The target is a DUF5655 domain-containing protein from the Terrabacteria group.

Target sequence: MSNTNKMIGHFEDKPATQLFYEQVDDGVSHLPGGKKEVHAQASYAVKRKFLWMWAYEQTADGTLYLTVLLDEKWNHPQLHSITQVSANRWNHHVVIKDLESAQSEWLKELLQKGYLFAKK

Starting nanobody, numbered sequentially along the chain: QVQLQESGGGLVQAGGSLRLSCKASGITLSKFLMTWYRQAPGKERELVALITPDGFTSTVDSVKGRFTISRDNVQNTVYLEMNNLKPEDTAVYYCNAYSSKDRVRYWGQGTQVTVSS

Structure prediction before any mutation:
Amino acid sequence: MSNTNKMIGHFEDKPATQLFYEQVDDGVSHLPGGKKEVHAQASYAVKRKFLWMWAYEQTADGTLYLTVLLDEKWNHPQLHSITQVSANRWNHHVVIKDLESAQSEWLKELLQKGYLFAKK
Amino acid sequence: QVQLQESGGGLVQAGGSLRLSCKASGITLSKFLMTWYRQAPGKERELVALITPDGFTSTVDSVKGRFTISRDNVQNTVYLEMNNLKPEDTAVYYCNAYSSKDRVRYWGQGTQVTVSS
């Protein structure tokens, strides 16, 4: 059973999740060279994808999931987890459940690192 | 005609308290994501607190434990209770109503909060 709680990249019925998404999206969608696609996730790229955002269809409002791909392992206590996906590639997983996290300086730093990696 | 009217701002000494009100007309507040924003001189407008239609609340770290958002559905009013105020809380505070289903957003005109040292 793969999928009783489907990933979605749009949040019309989840107003708090939508607001958290807008905080992150506002910070990245106008960056030079950036491209955005929305399917099962909202994804962002420059020369390569570096940010994915989503929610789960059946999860209560107020949770936003995101992953930032870097070419380095960047440790921070607020990260949910870090997964190495290849020799020089790490996915940094974040779960946003509050305004503090959505507007945090550590998240802005992670997003900037992702953008700089995606430009290479 | 939709209106959001903030009130309750003013001048207060550091360590003091204020309660801001945001009274709505033309909409039913309990159907909207209600937020408080603030804008200090020379800075961008920032989120402070939110309350969802089903009552979930969240605040930003800088005001956590000091500010509480609440809603009175009978009076169609959202409140921001601000305790232990600091000079850095000085700003114009704005109420915002958002419906993601209807893709509509309303702003109040703001109320000034000034915290003196």

All structures and binding effects here are computer predictions, not measurements.

The first step sets a variant with P53I, S58I, T59N and Y98F against the starting nanobody, our initial baseline, and its predicted binding is far weaker. In the baseline, Ser58 in CDR2 hydrogen-bonds to the backbone of target Leu99, Tyr98 in CDR3 hydrogen-bonds to target Glu22, and Pro53 and Thr59 only graze the surface. Isoleucine lacks serine's hydroxyl, which may matter, but the variant has no reliable pose and no single edit can be blamed.

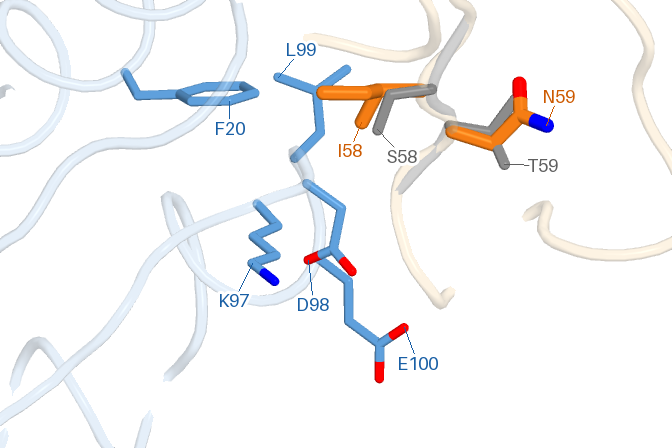
S58I and T59N, laid onto the baseline pose near target Asp98, Leu99 and Glu100, with old side chains gray, new ones orange and target residues blue. Throughout, dashed lines are the polar contacts of just the one model drawn; the discussion ignores those that don't recur across predictions.

The variant with S100G and R103K, both in CDR3, should bind about as well as the baseline. Ser100 hydrogen-bonds to the backbone of target Glu12, whereas glycine only brushes that residue. Lys103 gives up arginine's faint contact there. The contacts don't explain why these losses are tolerated, and neither edit is kept.

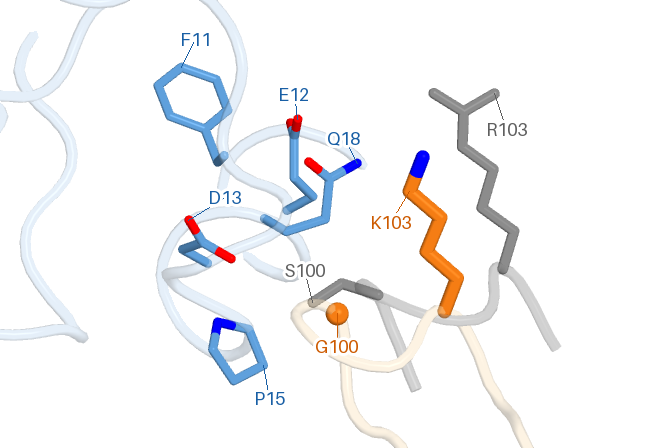
S100G and R103K near target Phe11, Glu12 and Asp13.

The predicted binding call for Y98F alone is a large gain. Removing the hydroxyl costs the hydrogen bond to target Glu22, but the ring now lies against target Pro15 as well as Gln18. The binder's Ser100 also picks up a hydrogen bond to the backbone of target Phe11. A better-seated CDR3 may outweigh the lost bond. This variant becomes the baseline.

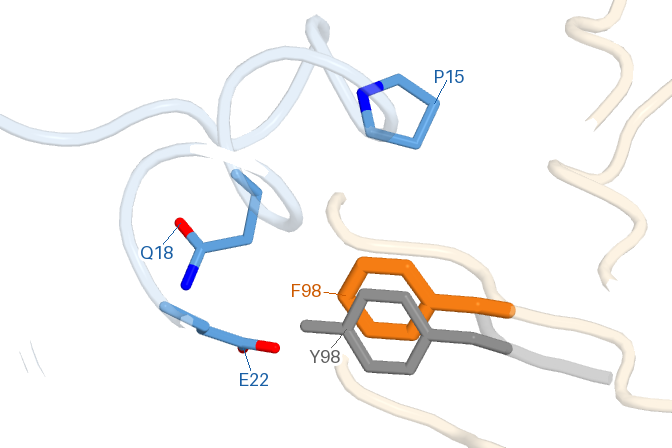
Y98F beside target Pro15, Gln18 and Glu22.

Grafting S100G onto this baseline loosens its predicted grip. Ser100 now bonds to the backbone of target Phe11 and Glu12 and nestles against Pro15 and Gln18, while glycine keeps just a light touch on Glu12. Serine has more contacts to lose than before, which may be why removing it now hurts.

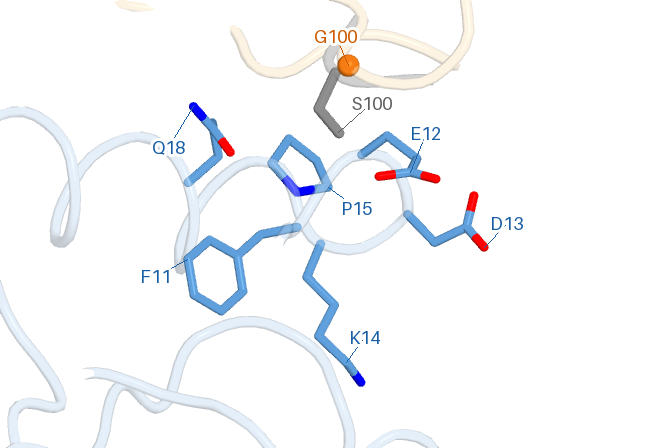
S100G beside target Phe11, Glu12, Pro15 and Gln18.

Relative to the baseline, L33V with S100G seems to strongly disfavor complex formation. Leu33 in CDR1 covers target Pro15, Ala16 and Leu19, a nonpolar patch on a helix. The shorter valine may cover it poorly just as Ser100's bonds disappear, though no dependable pose emerges to show this.

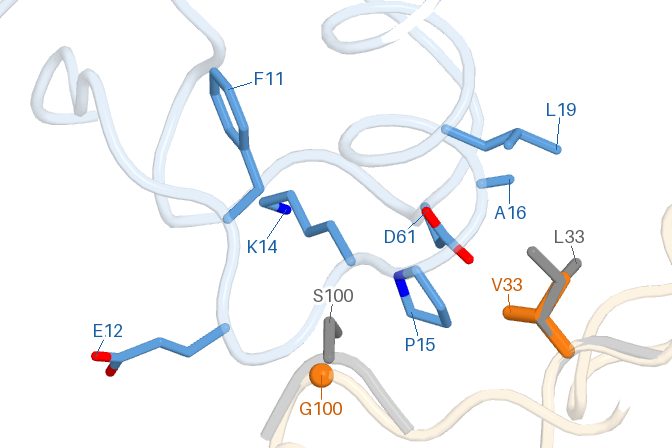
L33V and S100G, laid onto the baseline pose near target Glu12, Pro15, Ala16 and Leu19.

Per the model, S58N with S100R probably impairs recognition severely. Both serines hydrogen-bond to the target's backbone, Ser58 at Leu99 and Ser100 at Phe11 and Glu12. Larger polar side chains may not fit so close to the main chain, but the variant's placement is too uncertain to say which edit matters.

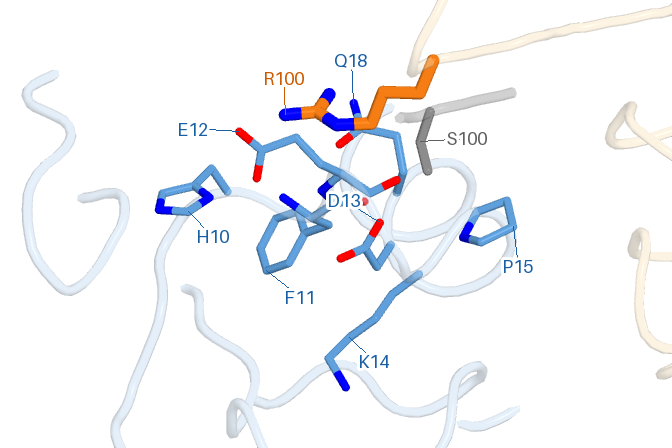
S100R near target Phe11, Glu12 and Asp13.

A variant with P53L and F98Y is compared with the baseline, and its predicted binding is superior. Leu53 skims target Pro15 just as proline did. Tyr98 keeps phenylalanine's contacts with target Pro15 and Gln18, without regaining the bond to Glu22. Elsewhere, the binder's Arg103 reaches target Met7, and Ser100 leaves target Gln18. These shifts don't readily explain the gain, but they caution against reading Y98F as a general dislike of the hydroxyl. Both edits are carried forward.

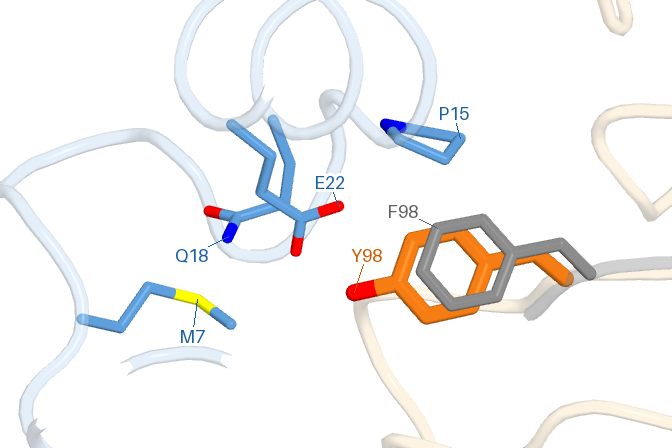
F98Y near target Pro15, Gln18 and Glu22.

The L33Y variant should bind far less tightly than the baseline. Leucine fits against target Pro15, Ala16 and Leu19, and tyrosine's long, rigid ring is plausibly too bulky for that space. The model finds no convincing way to seat the variant.

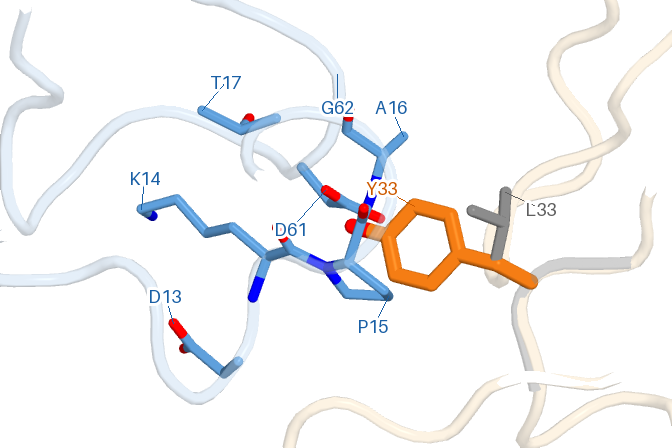
L33Y, laid onto the baseline pose near target Lys14, Pro15 and Ala16.

For L53R, Y98R, S100G and V104R together, the predicted binding call is a gain. Where Leu53 hardly met the target, Arg53 forms salt bridges with target Asp13 and Asp61, hydrogen-bonds to the Asp13 backbone and leans on Pro15. Arg98 trades tyrosine's contacts with target Pro15 and Gln18 for packing on Leu19 and a salt bridge to Glu22. Gly100 sheds serine's hydrogen bonds, and position 104 makes no lasting contact before or after. The binder's Lys101 loses a backbone bond to target Glu12 but settles against Asp13. Pairing arginines with acidic residues is the likely benefit, though this step can't divide the credit. All four edits enter the baseline.

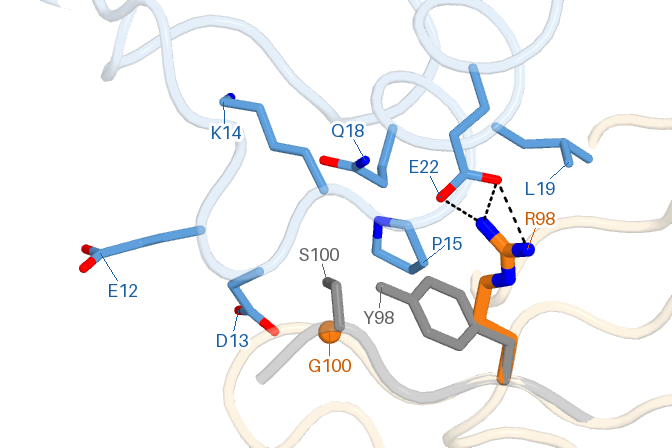
Y98R and S100G near target Asp13, Pro15, Leu19 and Glu22.

Adding R53P and R98L to the baseline greatly loosens its predicted grip. Pro53 has no stable contact, and Leu98 only grazes target Pro15. The salt bridges these positions made to target Asp13, Asp61 and Glu22 all vanish, which supports the idea that the charges matter.

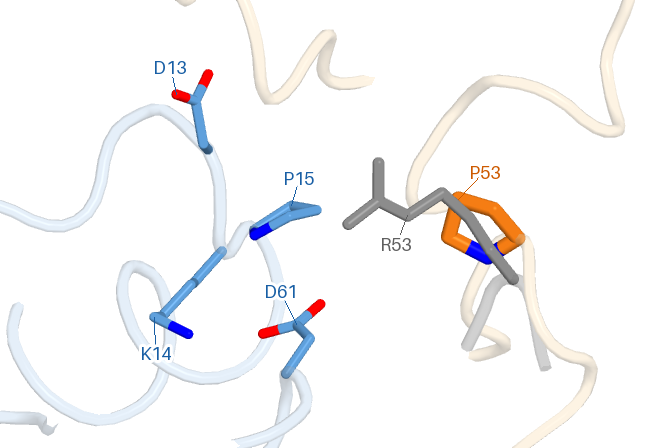
R53P near target Asp13, Pro15 and Asp61.

R98Y on its own seems to disfavor complex formation relative to the baseline. Tyrosine rests on target Pro15 but gives up Leu19 and the salt bridge to Glu22, and the binder's Arg53 loses its bridge to target Asp13 too. Arginine evidently suits this setting better, perhaps because its long stem can lie on a leucine while its charged tip reaches a glutamate.

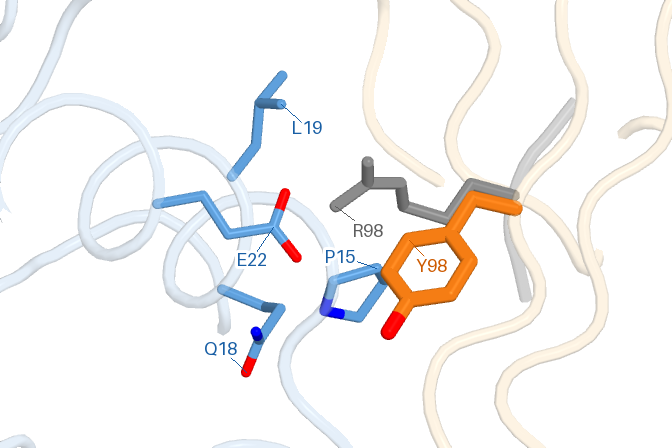
R98Y beside target Pro15, Leu19 and Glu22.

According to the model, L33V with R53P probably impairs recognition. Val33 keeps target Pro15 but no longer reaches Ala16 or Leu19, and Pro53 loses all of arginine's contacts. The binder's Arg105 also drops its salt bridge to target Glu22. New framework contacts, from Leu47 to target Leu99 and Val60 to target Gln103, apparently don't make up the difference.

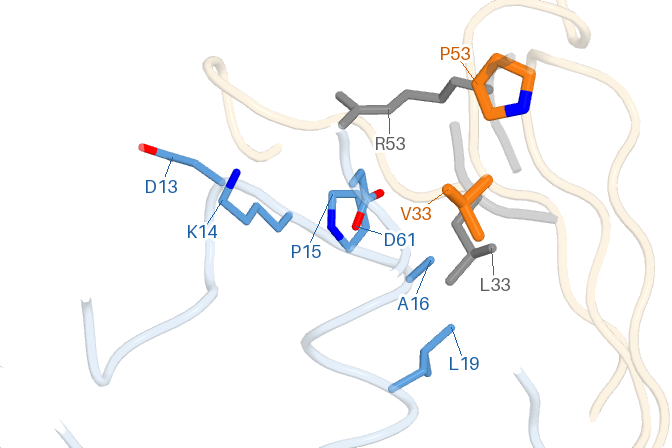
L33V and R53P near target Asp13, Pro15, Leu19 and Asp61.

Set against the baseline, a variant with R53L, F56L, K101R and R103K has inferior predicted binding. Leu53 can't pair with target Asp13 and Asp61 and merely brushes Pro15. Leu56 loses phenylalanine's faint touch on target Lys97 and Asp98. Arg101 only skims target Glu12, where lysine packed against Glu12 and Asp13, and Lys103 adds little. The lost salt bridges are the likeliest cause, though they aren't tested alone.

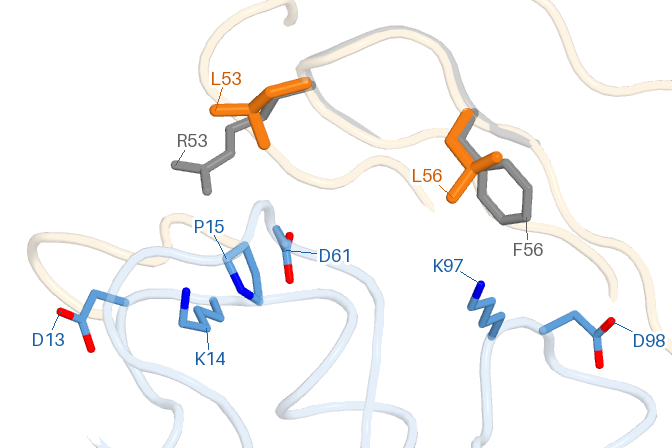
R53L and F56L near target Asp13, Asp61, Lys97 and Asp98.

The variant with L29F, L33V, R53P and R98V should bind much less tightly than the baseline. Position 29 in CDR1 stays off the target either way. Val33 and Val98 each reach only target Pro15, and Pro53 holds nothing. Thinner coverage of the helix, together with the loss of both arginines' salt bridges, plausibly accounts for the drop.

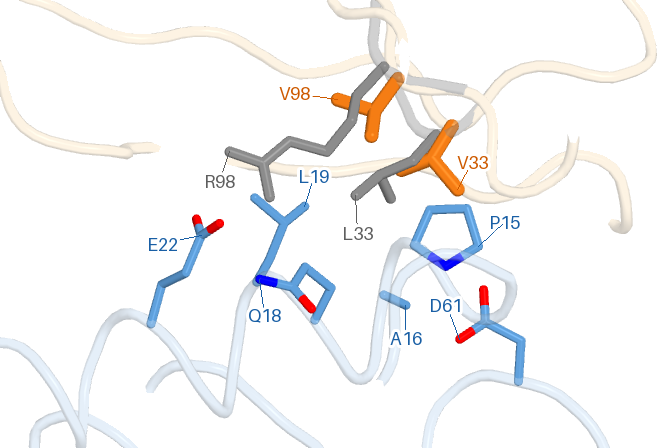
L33V and R98V near target Pro15, Ala16, Leu19 and Glu22.

The computed binding call for L33V with R98F is a loss. Phe98 spreads across target Pro15, Gln18 and Leu19 but has no charge to offer Glu22. Val33 holds target Pro15 and Ala16, while both it and the framework's Leu47 let go of Leu19. Phenylalanine helped here earlier, but it now replaces arginine instead of tyrosine, and comes with a shorter side chain at 33.

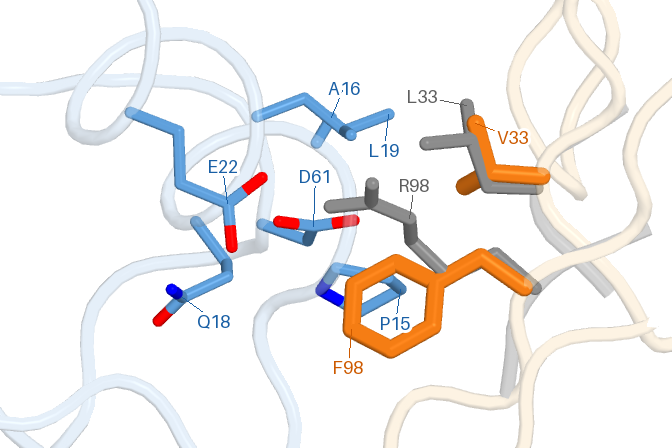
L33V and R98F beside target Pro15, Gln18, Leu19 and Glu22.

Introducing G100P weakens the baseline's predicted hold. Proline packs against target Pro15, which glycine only grazed, but the binder's Arg53 loses its own Pro15 contact and its salt bridge to target Asp13. The rigid ring may crowd the arginine or reshape CDR3, so that a new contact costs better ones nearby.

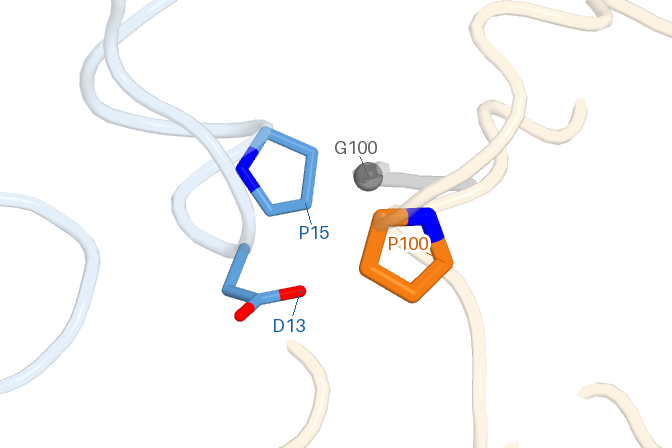
G100P beside target Asp13 and Pro15.

Compared with the baseline, L50M with S58A seems to sharply disfavor complex formation. Leu50 in CDR2 sits against target Phe20 and Leu99, and Ser58 bonds to that same Leu99's backbone. Methionine is more flexible than leucine and alanine has no hydroxyl, so either could unsettle this patch. No trustworthy pose is available to tell them apart.

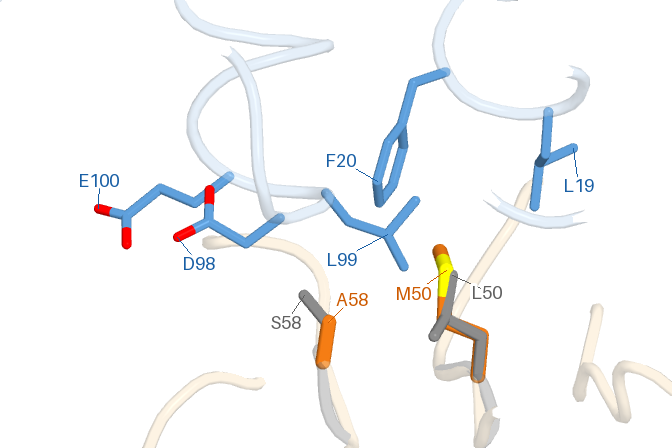
L50M and S58A, laid onto the baseline pose near target Phe20, Asp98 and Leu99.

Per the model, L33Y with T59I probably does severe damage to recognition. Thr59 has only glancing contact with target Leu99 and Glu100, while Leu33 covers target Pro15, Ala16 and Leu19. The variant can't be placed with confidence, as with L33Y alone, so tyrosine is the main suspect.

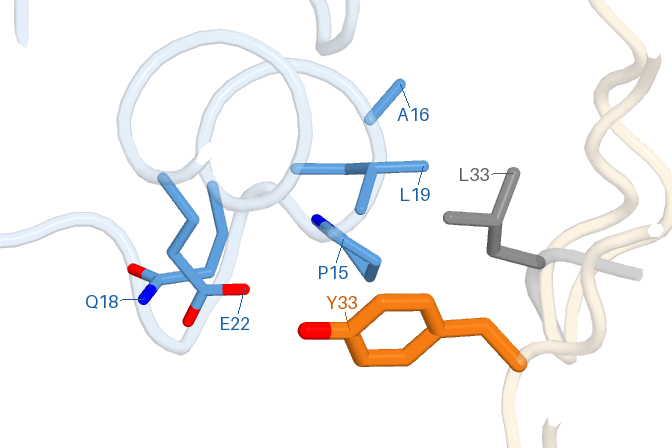
L33Y near target Pro15, Ala16 and Leu19.

The best design is therefore the one from the ninth step. It differs from the start by P53R, Y98R, S100G and V104R, has a confidently modelled interface, and is predicted to bind far better.

Final sequence: QVQLQESGGGLVQAGGSLRLSCKASGITLSKFLMTWYRQAPGKERELVALITRDGFTSTVDSVKGRFTISRDNVQNTVYLEMNNLKPEDTAVYYCNARSGKDRRRYWGQGTQVTVSS

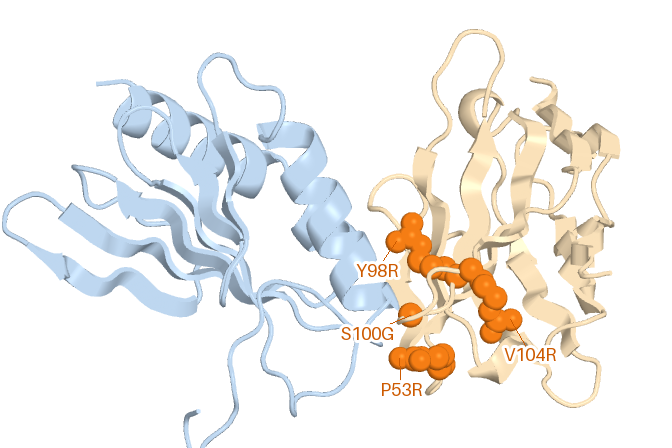
The final complex, with the target pale blue, the binder pale orange and the side chains that differ from the start as orange spheres.

The predictions favor a binder that covers this target's nonpolar helical surface with leucines and meets the surrounding acidic residues with positive charge. Leu33 covers target Pro15, Ala16 and Leu19, Leu47 meets target Leu19 and Gln23, and Leu50 and Val60 lie against target Leu99. Tyrosine at 33 is strongly disfavored, and every variant with valine there fares worse, though valine is never tried alone. Small, polar Ser58 also looks worth keeping for its bond to the target's backbone, although it too is only changed alongside other residues.

Arginine is favored at 53, for target Asp13 and Asp61, and at 98, for target Leu19 and Glu22. The binder's Arg105 and Lys64 add salt bridges to target Glu22 and Glu100. Position 100 appears to want something small: serine is preferred while it bonds to the target's backbone, glycine is accepted alongside the new arginines, and proline is best avoided. Nothing shows that Arg104 contributes. Above all, the predictions argue against trading the salt bridges at 53 and 98 for uncharged side chains, even ones that pack well.